# Substitutions in a nanobody against a Caldilineaceae DUF302 domain-containing protein

Target, a DUF302 domain-containing protein from Caldilineaceae (possibly a single domain of it): MDVASFIEETLLGLAGIPQIVDSMVNVEGPVADGFGFVDDALYLRFYFNERTGTTAFALIQSDERVWGIDCDNRRGWHLHPVDAAQRHEPSDPKTIGEIMGLIAAALEAIVSSAS

Starting nanobody (VHH, 123 residues): QVQLQESGGGLVQAGGSLRLSCAASGQTSSIYFMGWFRQAPGKEREFVALISWSSGSTYYADSVQGRFTISRDNAETTVYLQMNSLKPEDTAVYYCAAKALTGSGVLRLRTYWGQGTQVTVSS

This is the structural model for those sequences.
């Protein structure tokens, strides 16, 4: 996957998540990094390096990671679940579309628990 | 910077068809995605369909897949939603949305919304 395809698939997925009201991507060479904003305290961070395949998505609430999924050359895919974001659970490879589904589910869980 | 005008809403019987239009004006060269969301009374706004302006690729919510078709005209400033086999559950206000680039250098997408058009499907 190259940076251009990563950006299109990610921005498309975020556009389909109603809680994400704004997004931005910075591109520097083989790297894309950016944000999907929910509100002042809750946002998604994401990163992709096409040269290494390193990929990361994290939901940040009040400056703490509350969910994440990432992949690098050493560990492969792994998950940081909502109820235990410090844990590293091995995961199967994910498409960007599958990751968007996981983000939507994590956001629902976070919003429901805050009520 | 981008203005959206919907049209084509109305009352239709179940099983019928309706075609929504959304015309974009202003800085339309900055549009990255256009599409449709809907909001039924007492429910959250939900995704219906999107089209990528660069690739022409189309994307649909599961609830409308196979019944709704999103398209754009050759002028590339208007998007359409063809709604076939309509059900009472499709009753909602339909909003046109555009995701458009803002500023220079950094790719930042801002969401622009239309005013909405009512679609009512009677049984």
């Amino acid at each position: 996957m190259d940076v251009a395809s990563f950006i299109e698939e990610t921005l498309l997925g975020l556009a389909g998540i109603p809680q994400i009201v704004d997004s931005m991507v910075n591109v520097e060479g083989p790297v894309a990094d950016g944000f999907g904003f929910v509100d002042d305290a809750l946002y998604l961070r994401f990163y992709f390096n096409e040269r290494t395949g390193t990929t990361a998505f994290a939901l940040i609430q009040s400056d703490e990671r509350v969910w994440g999924i990432d992949c690098d050359n050493r560990r492969g895919w792994h998950l940081h679940p909502v109820d235990a974001a410090q844990r590293h659970e091995p995961s199967d490879p994910k498409t960007i579309g599958e990751i968007m589904g996981l983000i939507a589910a994590a956001l629902e869980a976070i919003v429901s628990s805050a009520s | 910077q981008v203005q959206l005008q919907e049209s084509g809403g109305g009352l239709v019987q179940a099983g019928g068809s309706l075609r929504l239009s959304c015309a974009a004006s202003g800085q339309t060269s900055s549009i990255y995605f256009m599409g449709w969301f809907r909001q039924a009374p007492g429910k959250e706004r939900e995704f219906v369909a999107l089209i990528s302006w660069s690739s022409g690729s189309t994307y649909y919510a599961d609830s409308v897949q196979g019944r709704f078709t999103i398209s754009r005209d050759n002028a590339e400033t208007t998007v359409y939603l063809q709604m076939n086999s309509l059900k009472p559950e499709d009753t909602a206000v339909y909003y046109c949305a555009a995701k458009a680039l803002t500023g220079s250098g950094v790719l930042r997408l801002r969401t622009y919304w239309g005013q909405g058009t009512q679609v009512t499907v009677s049984s």

The site on the target combined a largely hydrophobic helical surface, including Glu8, Leu11, Leu12, Ala15 and Gly16, with a loop carrying Pro18 and Ile20 and a strand running from Val21 to Asn26. Numbering is sequential along each chain and follows no antibody scheme.

All structures and binding effects here were computed, and none has been checked by experiment. Each trial made one substitution in the current lead, meaning the best design up to that point, and was compared with it.

## Trial 1: Phe33→Leu

Phe33→Leu in CDR1 was expected to reduce affinity. The phenylalanine had rested against Leu11 and Leu12 of the target helix, and with leucine no reliable binding arrangement emerged. A smaller, branched side chain may cover those leucines less well than a flat ring.

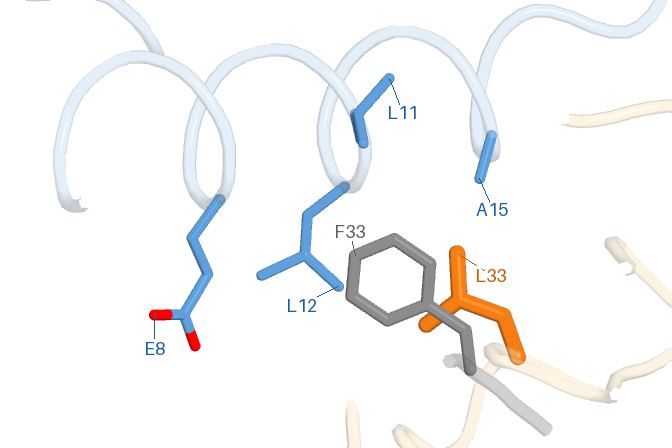
Phe33→Leu beside target Glu8, Leu11, Leu12 and Ala15, with the old side chain in gray, the new one in orange and target residues in blue. Only one of the repeated predictions is pictured each time, with dashes for its possible hydrogen bonds; a bond that most other predictions lack is treated as absent in the text.

## Trial 2: Leu50→Phe

With Leu50→Phe in CDR2, predicted affinity fell. Leucine had touched the target's Ala15, whereas the variant could not be placed on the target with confidence. Alanine lets a partner come close to the helix backbone, so there may have been little room for a ring.

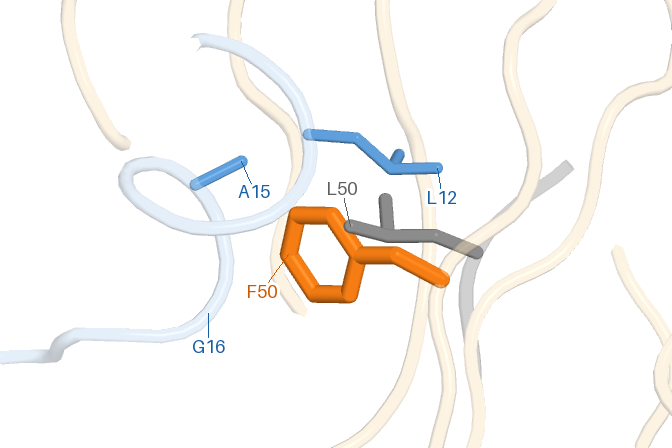
Leu50→Phe near target Leu12, Ala15 and Gly16.

## Trial 3: Arg108→Leu

The CDR3 substitution Arg108→Leu ranked lower. Arginine had formed a salt bridge with target Asp22 while lying against target Met24. The variant's binding geometry was uncertain, but leucine offers an aspartate no complementary charge, which is a plausible reason for the drop.

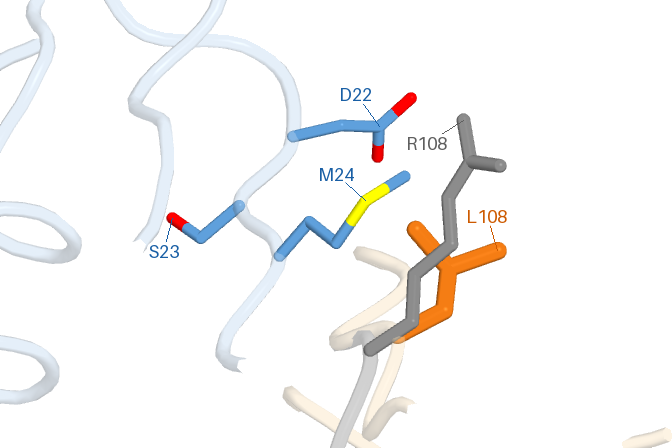
Arg108→Leu alongside target Asp22, Ser23 and Met24.

## Trial 4: Thr111→Leu

Thr111→Leu in CDR3 left predicted affinity about the same. Threonine had only grazed target Val21, while leucine nestled against it and made a backbone hydrogen bond to it. The binder's Trp113 also reached target Pro18. These added contacts brought no clear benefit, and the starting design remained the current lead.

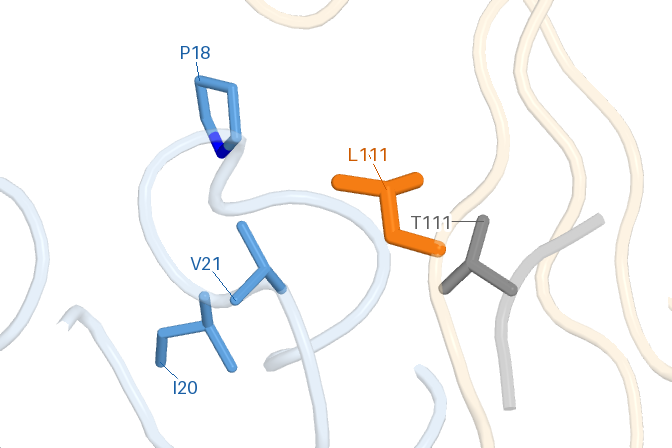
Thr111→Leu near target Pro18, Ile20 and Val21.

## Trial 5: Leu107→Ile

Leu107→Ile in CDR3 was expected to enhance affinity, and it was carried forward. Both residues touched target Val25 and shared a backbone hydrogen bond with it, but isoleucine gave up leucine's contact with target Leu11. The contacts therefore did not explain the gain. One possibility is that isoleucine, a β-branched residue that favors extended backbones, steadied CDR3 along the target strand.

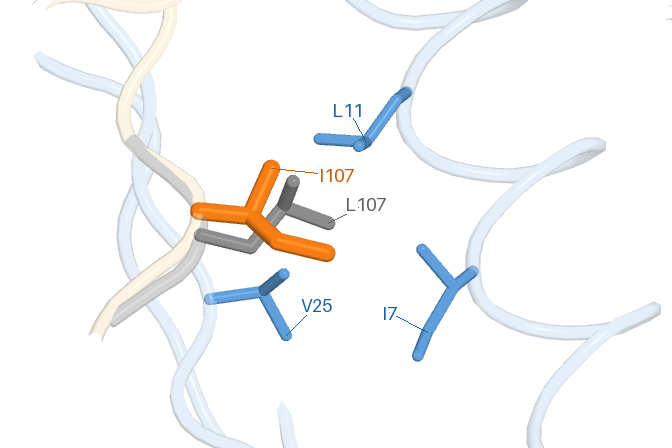
Leu107→Ile among target Ile7, Leu11 and Val25.

## Trial 6: Phe33→Trp

Predicted affinity fell sharply with Phe33→Trp. In the current lead, this CDR1 ring touched target Leu11, Leu12 and Ala15, and the tryptophan variant gave no dependable model of the complex. Since the smaller leucine had also ranked lower, the space seemed closely matched to phenylalanine.

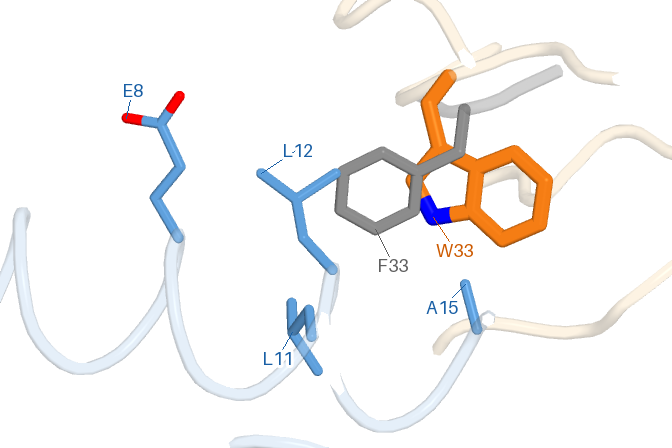
Phe33→Trp facing target Glu8, Leu11, Leu12 and Ala15.

## Trial 7: Arg110→Lys

Arg110→Lys in CDR3 ranked about level with the current lead. Either side chain only brushed target Val21 and Asp22. Keeping the positive charge at such a lightly engaged position probably changed little, and arginine stayed.

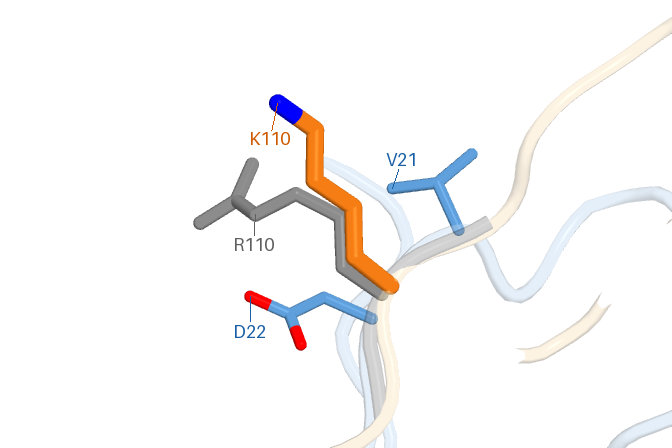
Arg110→Lys next to target Val21 and Asp22.

## Trial 8: Leu109→Ile

The Leu109→Ile variant was expected to be a much weaker binder. This CDR3 leucine had bridged two parts of the target, with its side chain against Leu11 on the helix and its backbone hydrogen-bonded to Ser23 on the strand. With isoleucine, the placement of the nanobody was unreliable. The two residues are isomers, so shape was a likelier cause than size.

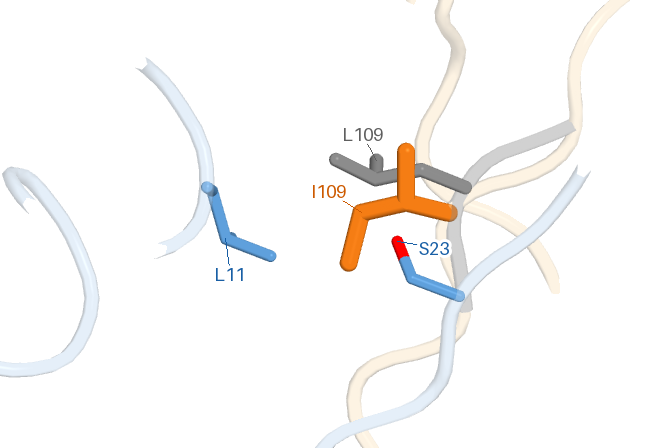
Leu109→Ile by target Leu11 and Ser23.

## Trial 9: Leu109→Tyr

Leu109→Tyr ranked far lower. Leucine's contacts with target Leu11 and Ser23 gave way to a complex that could not be modeled convincingly. A long aromatic side chain with a polar tip probably fitted poorly where helix and strand met.

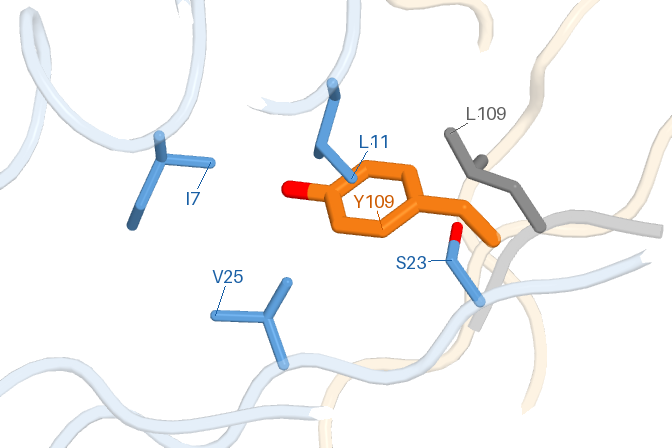
Leu109→Tyr amid target Ile7, Leu11, Ser23 and Val25.

## Trial 10: Ser52→Thr

Ser52→Thr in CDR2 was expected to reduce affinity. Serine had hydrogen-bonded to target Glu8, whereas threonine leaned against target Leu12 instead. The extra methyl group may have turned the hydroxyl away, trading a useful polar interaction for a modest hydrophobic one.

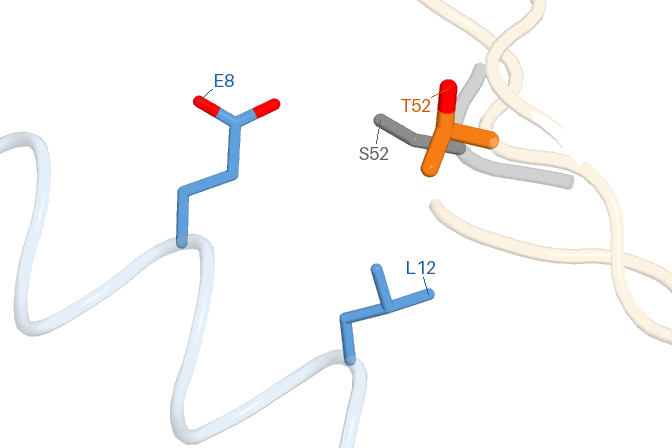
Ser52→Thr near target Glu8 and Leu12.

## Trial 11: Thr111→Ala

With Thr111→Ala, predicted affinity rose, and this variant became the current lead. By this stage, threonine was touching target Val21 and hydrogen-bonding to its backbone through both main chain and side chain. Alanine kept the contact and the main-chain bond. Elsewhere in the binder, Trp113 gained a contact with target Pro18 and Leu50 lost one with target Leu12.

A small side chain may have let the end of CDR3 settle more comfortably. The Trp113 contact is an incomplete explanation, because it had also appeared with Thr111→Leu without a clear gain.

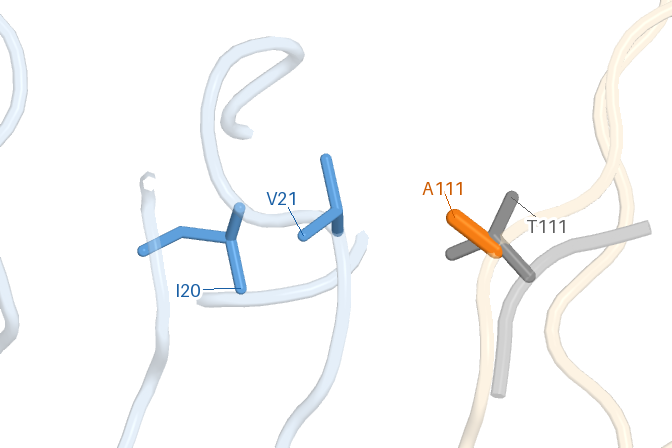
Thr111→Ala beside target Ile20 and Val21.

## Trial 12: Leu109→Ile

Made in the lead that now carried Ala111, Leu109→Ile ranked far lower. Isoleucine preserved both the contact with target Leu11 and the backbone bond to target Ser23, but the binder's framework residues Arg45 and Trp113 lost touch with target Pro18. Branching closer to the backbone may have shifted how the nanobody sat.

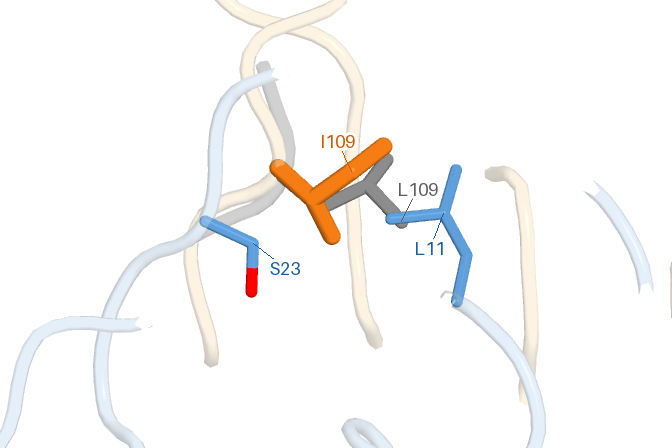
Leu109→Ile with target Leu11 and Ser23.

## Trial 13: Tyr32→Ile

Tyr32→Ile in CDR1 was expected to reduce affinity greatly. Tyrosine had made only glancing contact with target Leu11, and isoleucine made no consistent contact with the target. So small a loss hardly explains the result. The ring may instead have supported the binder's own loops, including the neighboring Phe33.

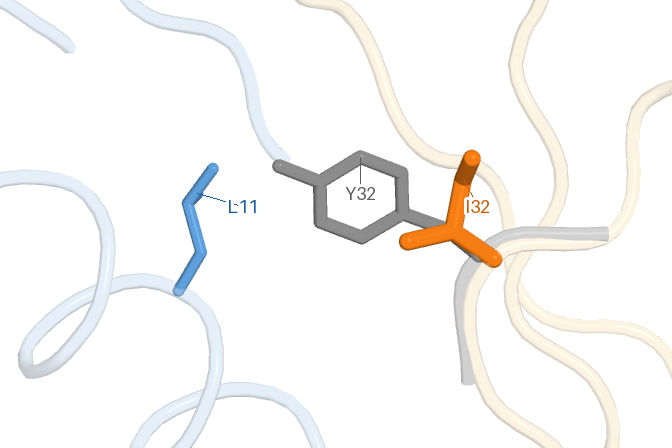
Tyr32→Ile near target Leu11.

## Trial 14: Ser52→Lys

The Ser52→Lys variant was expected to be a stronger binder, and it took over as the current lead. In the preceding lead, serine no longer held a consistent contact with the target. Lysine formed a salt bridge with target Glu8, probably because its length and positive charge suited the carboxylate better than the short hydroxyl side chain of serine or threonine.

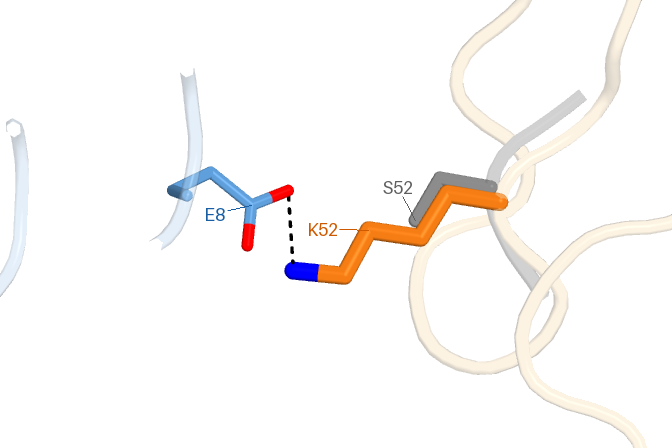
Ser52→Lys with target Glu8.

## Trial 15: Tyr59→Ile

Predicted affinity fell with Tyr59→Ile in CDR2. Both side chains lay against target Leu12, and the binder's Ile107 even gained a contact with target Val25. The contacts did not account for the decline, though a broad ring may shield Leu12 from water more fully.

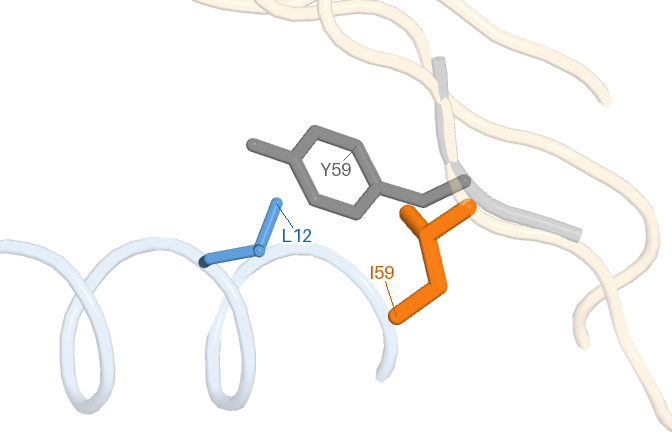
Tyr59→Ile against target Leu12.

## Trial 16: Leu109→Ile

In the lead carrying Lys52, Leu109→Ile was expected to give a much weaker binder. The contacts with target Leu11 and Ser23 survived. The binder's Tyr32 gained a contact with target Leu11, while its Val106 lost one with target Asn26. These side effects differed from those in trial 12, so the consistent penalty more likely reflected isoleucine's own fit than any particular lost contact.

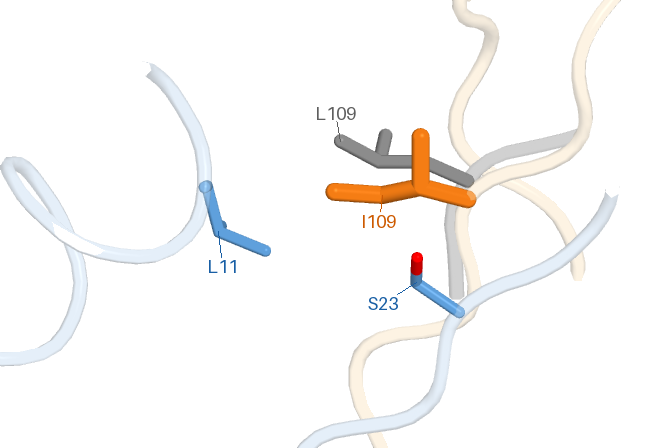
Leu109→Ile alongside target Leu11 and Ser23.

## Trial 17: Ile107→Val

Ile107→Val ranked lower, and isoleucine was retained. Valine kept the backbone hydrogen bond to target Val25 and added a side-chain contact with it, so the contacts gave no reason for the loss. Because valine is also β-branched, branching alone could not explain isoleucine's advantage over leucine. The position may need isoleucine's combination of shape and volume.

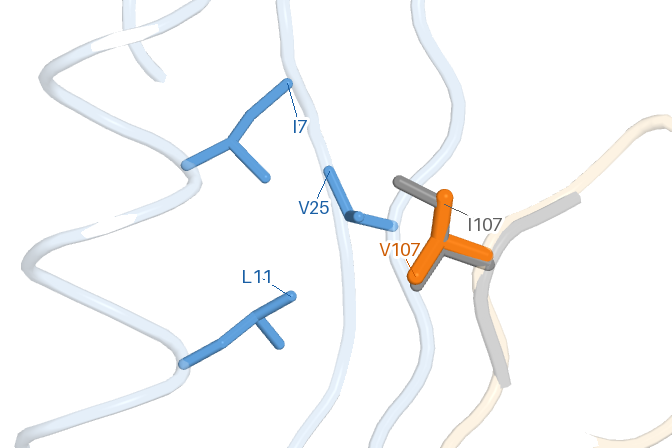
Ile107→Val among target Ile7, Leu11 and Val25.

## The final design

The best design overall carried Leu107→Ile, Thr111→Ala and Ser52→Lys. It ranked far higher than the starting nanobody, and its interface was predicted with confidence.

Final sequence: QVQLQESGGGLVQAGGSLRLSCAASGQTSSIYFMGWFRQAPGKEREFVALIKWSSGSTYYADSVQGRFTISRDNAETTVYLQMNSLKPEDTAVYYCAAKALTGSGVIRLRAYWGQGTQVTVSS

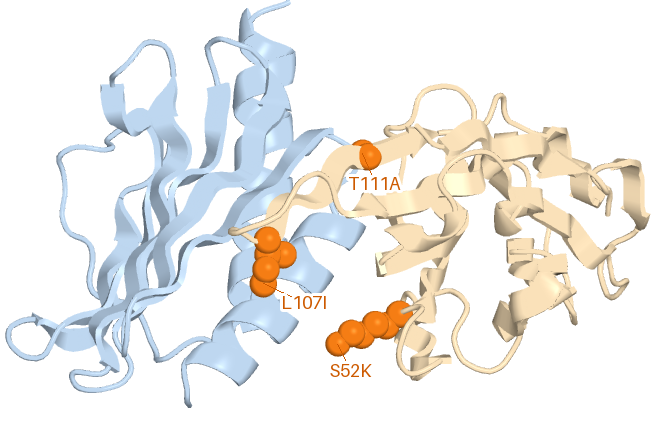
The whole final complex, with the target in pale blue, the binder in pale orange and the side chains that differ from the start as orange spheres.

## What this target wants from a binder

The predictions favored a CDR3 running along the target strand, with backbone hydrogen bonds from binder positions 107, 109 and 111 to target Val25, Ser23 and Val21. Of the side chains tried there, isoleucine suited 107, leucine suited 109 and the small alanine suited 111.

Over the target helix, they favored closely fitted hydrophobic groups: the binder's Phe33 against Leu11, Leu12 and Ala15, its Leu50 against Ala15 and its Tyr59 against Leu12. Binder Tyr32 was worth keeping despite its faint contact. Framework residues Phe37, Arg45, Phe47 and Trp113 covered target Gly16 and Pro18 in the final model, although none was varied.

The target's acidic residues were best met with long, positive side chains, Lys52 for Glu8 and Arg108 for Asp22. The binder's Arg110 also paired with Asp22 in the final model, though lysine had done about as well there earlier.

The predictions argued most strongly against isoleucine or tyrosine at binder position 109, tryptophan at 33 and isoleucine at 32. They also disfavored leucine at 33 or 108, phenylalanine at 50, threonine at 52, isoleucine at 59 and valine at 107. At this site, being hydrophobic was not enough, and even swapping leucine for isoleucine had opposite predicted effects just two positions apart.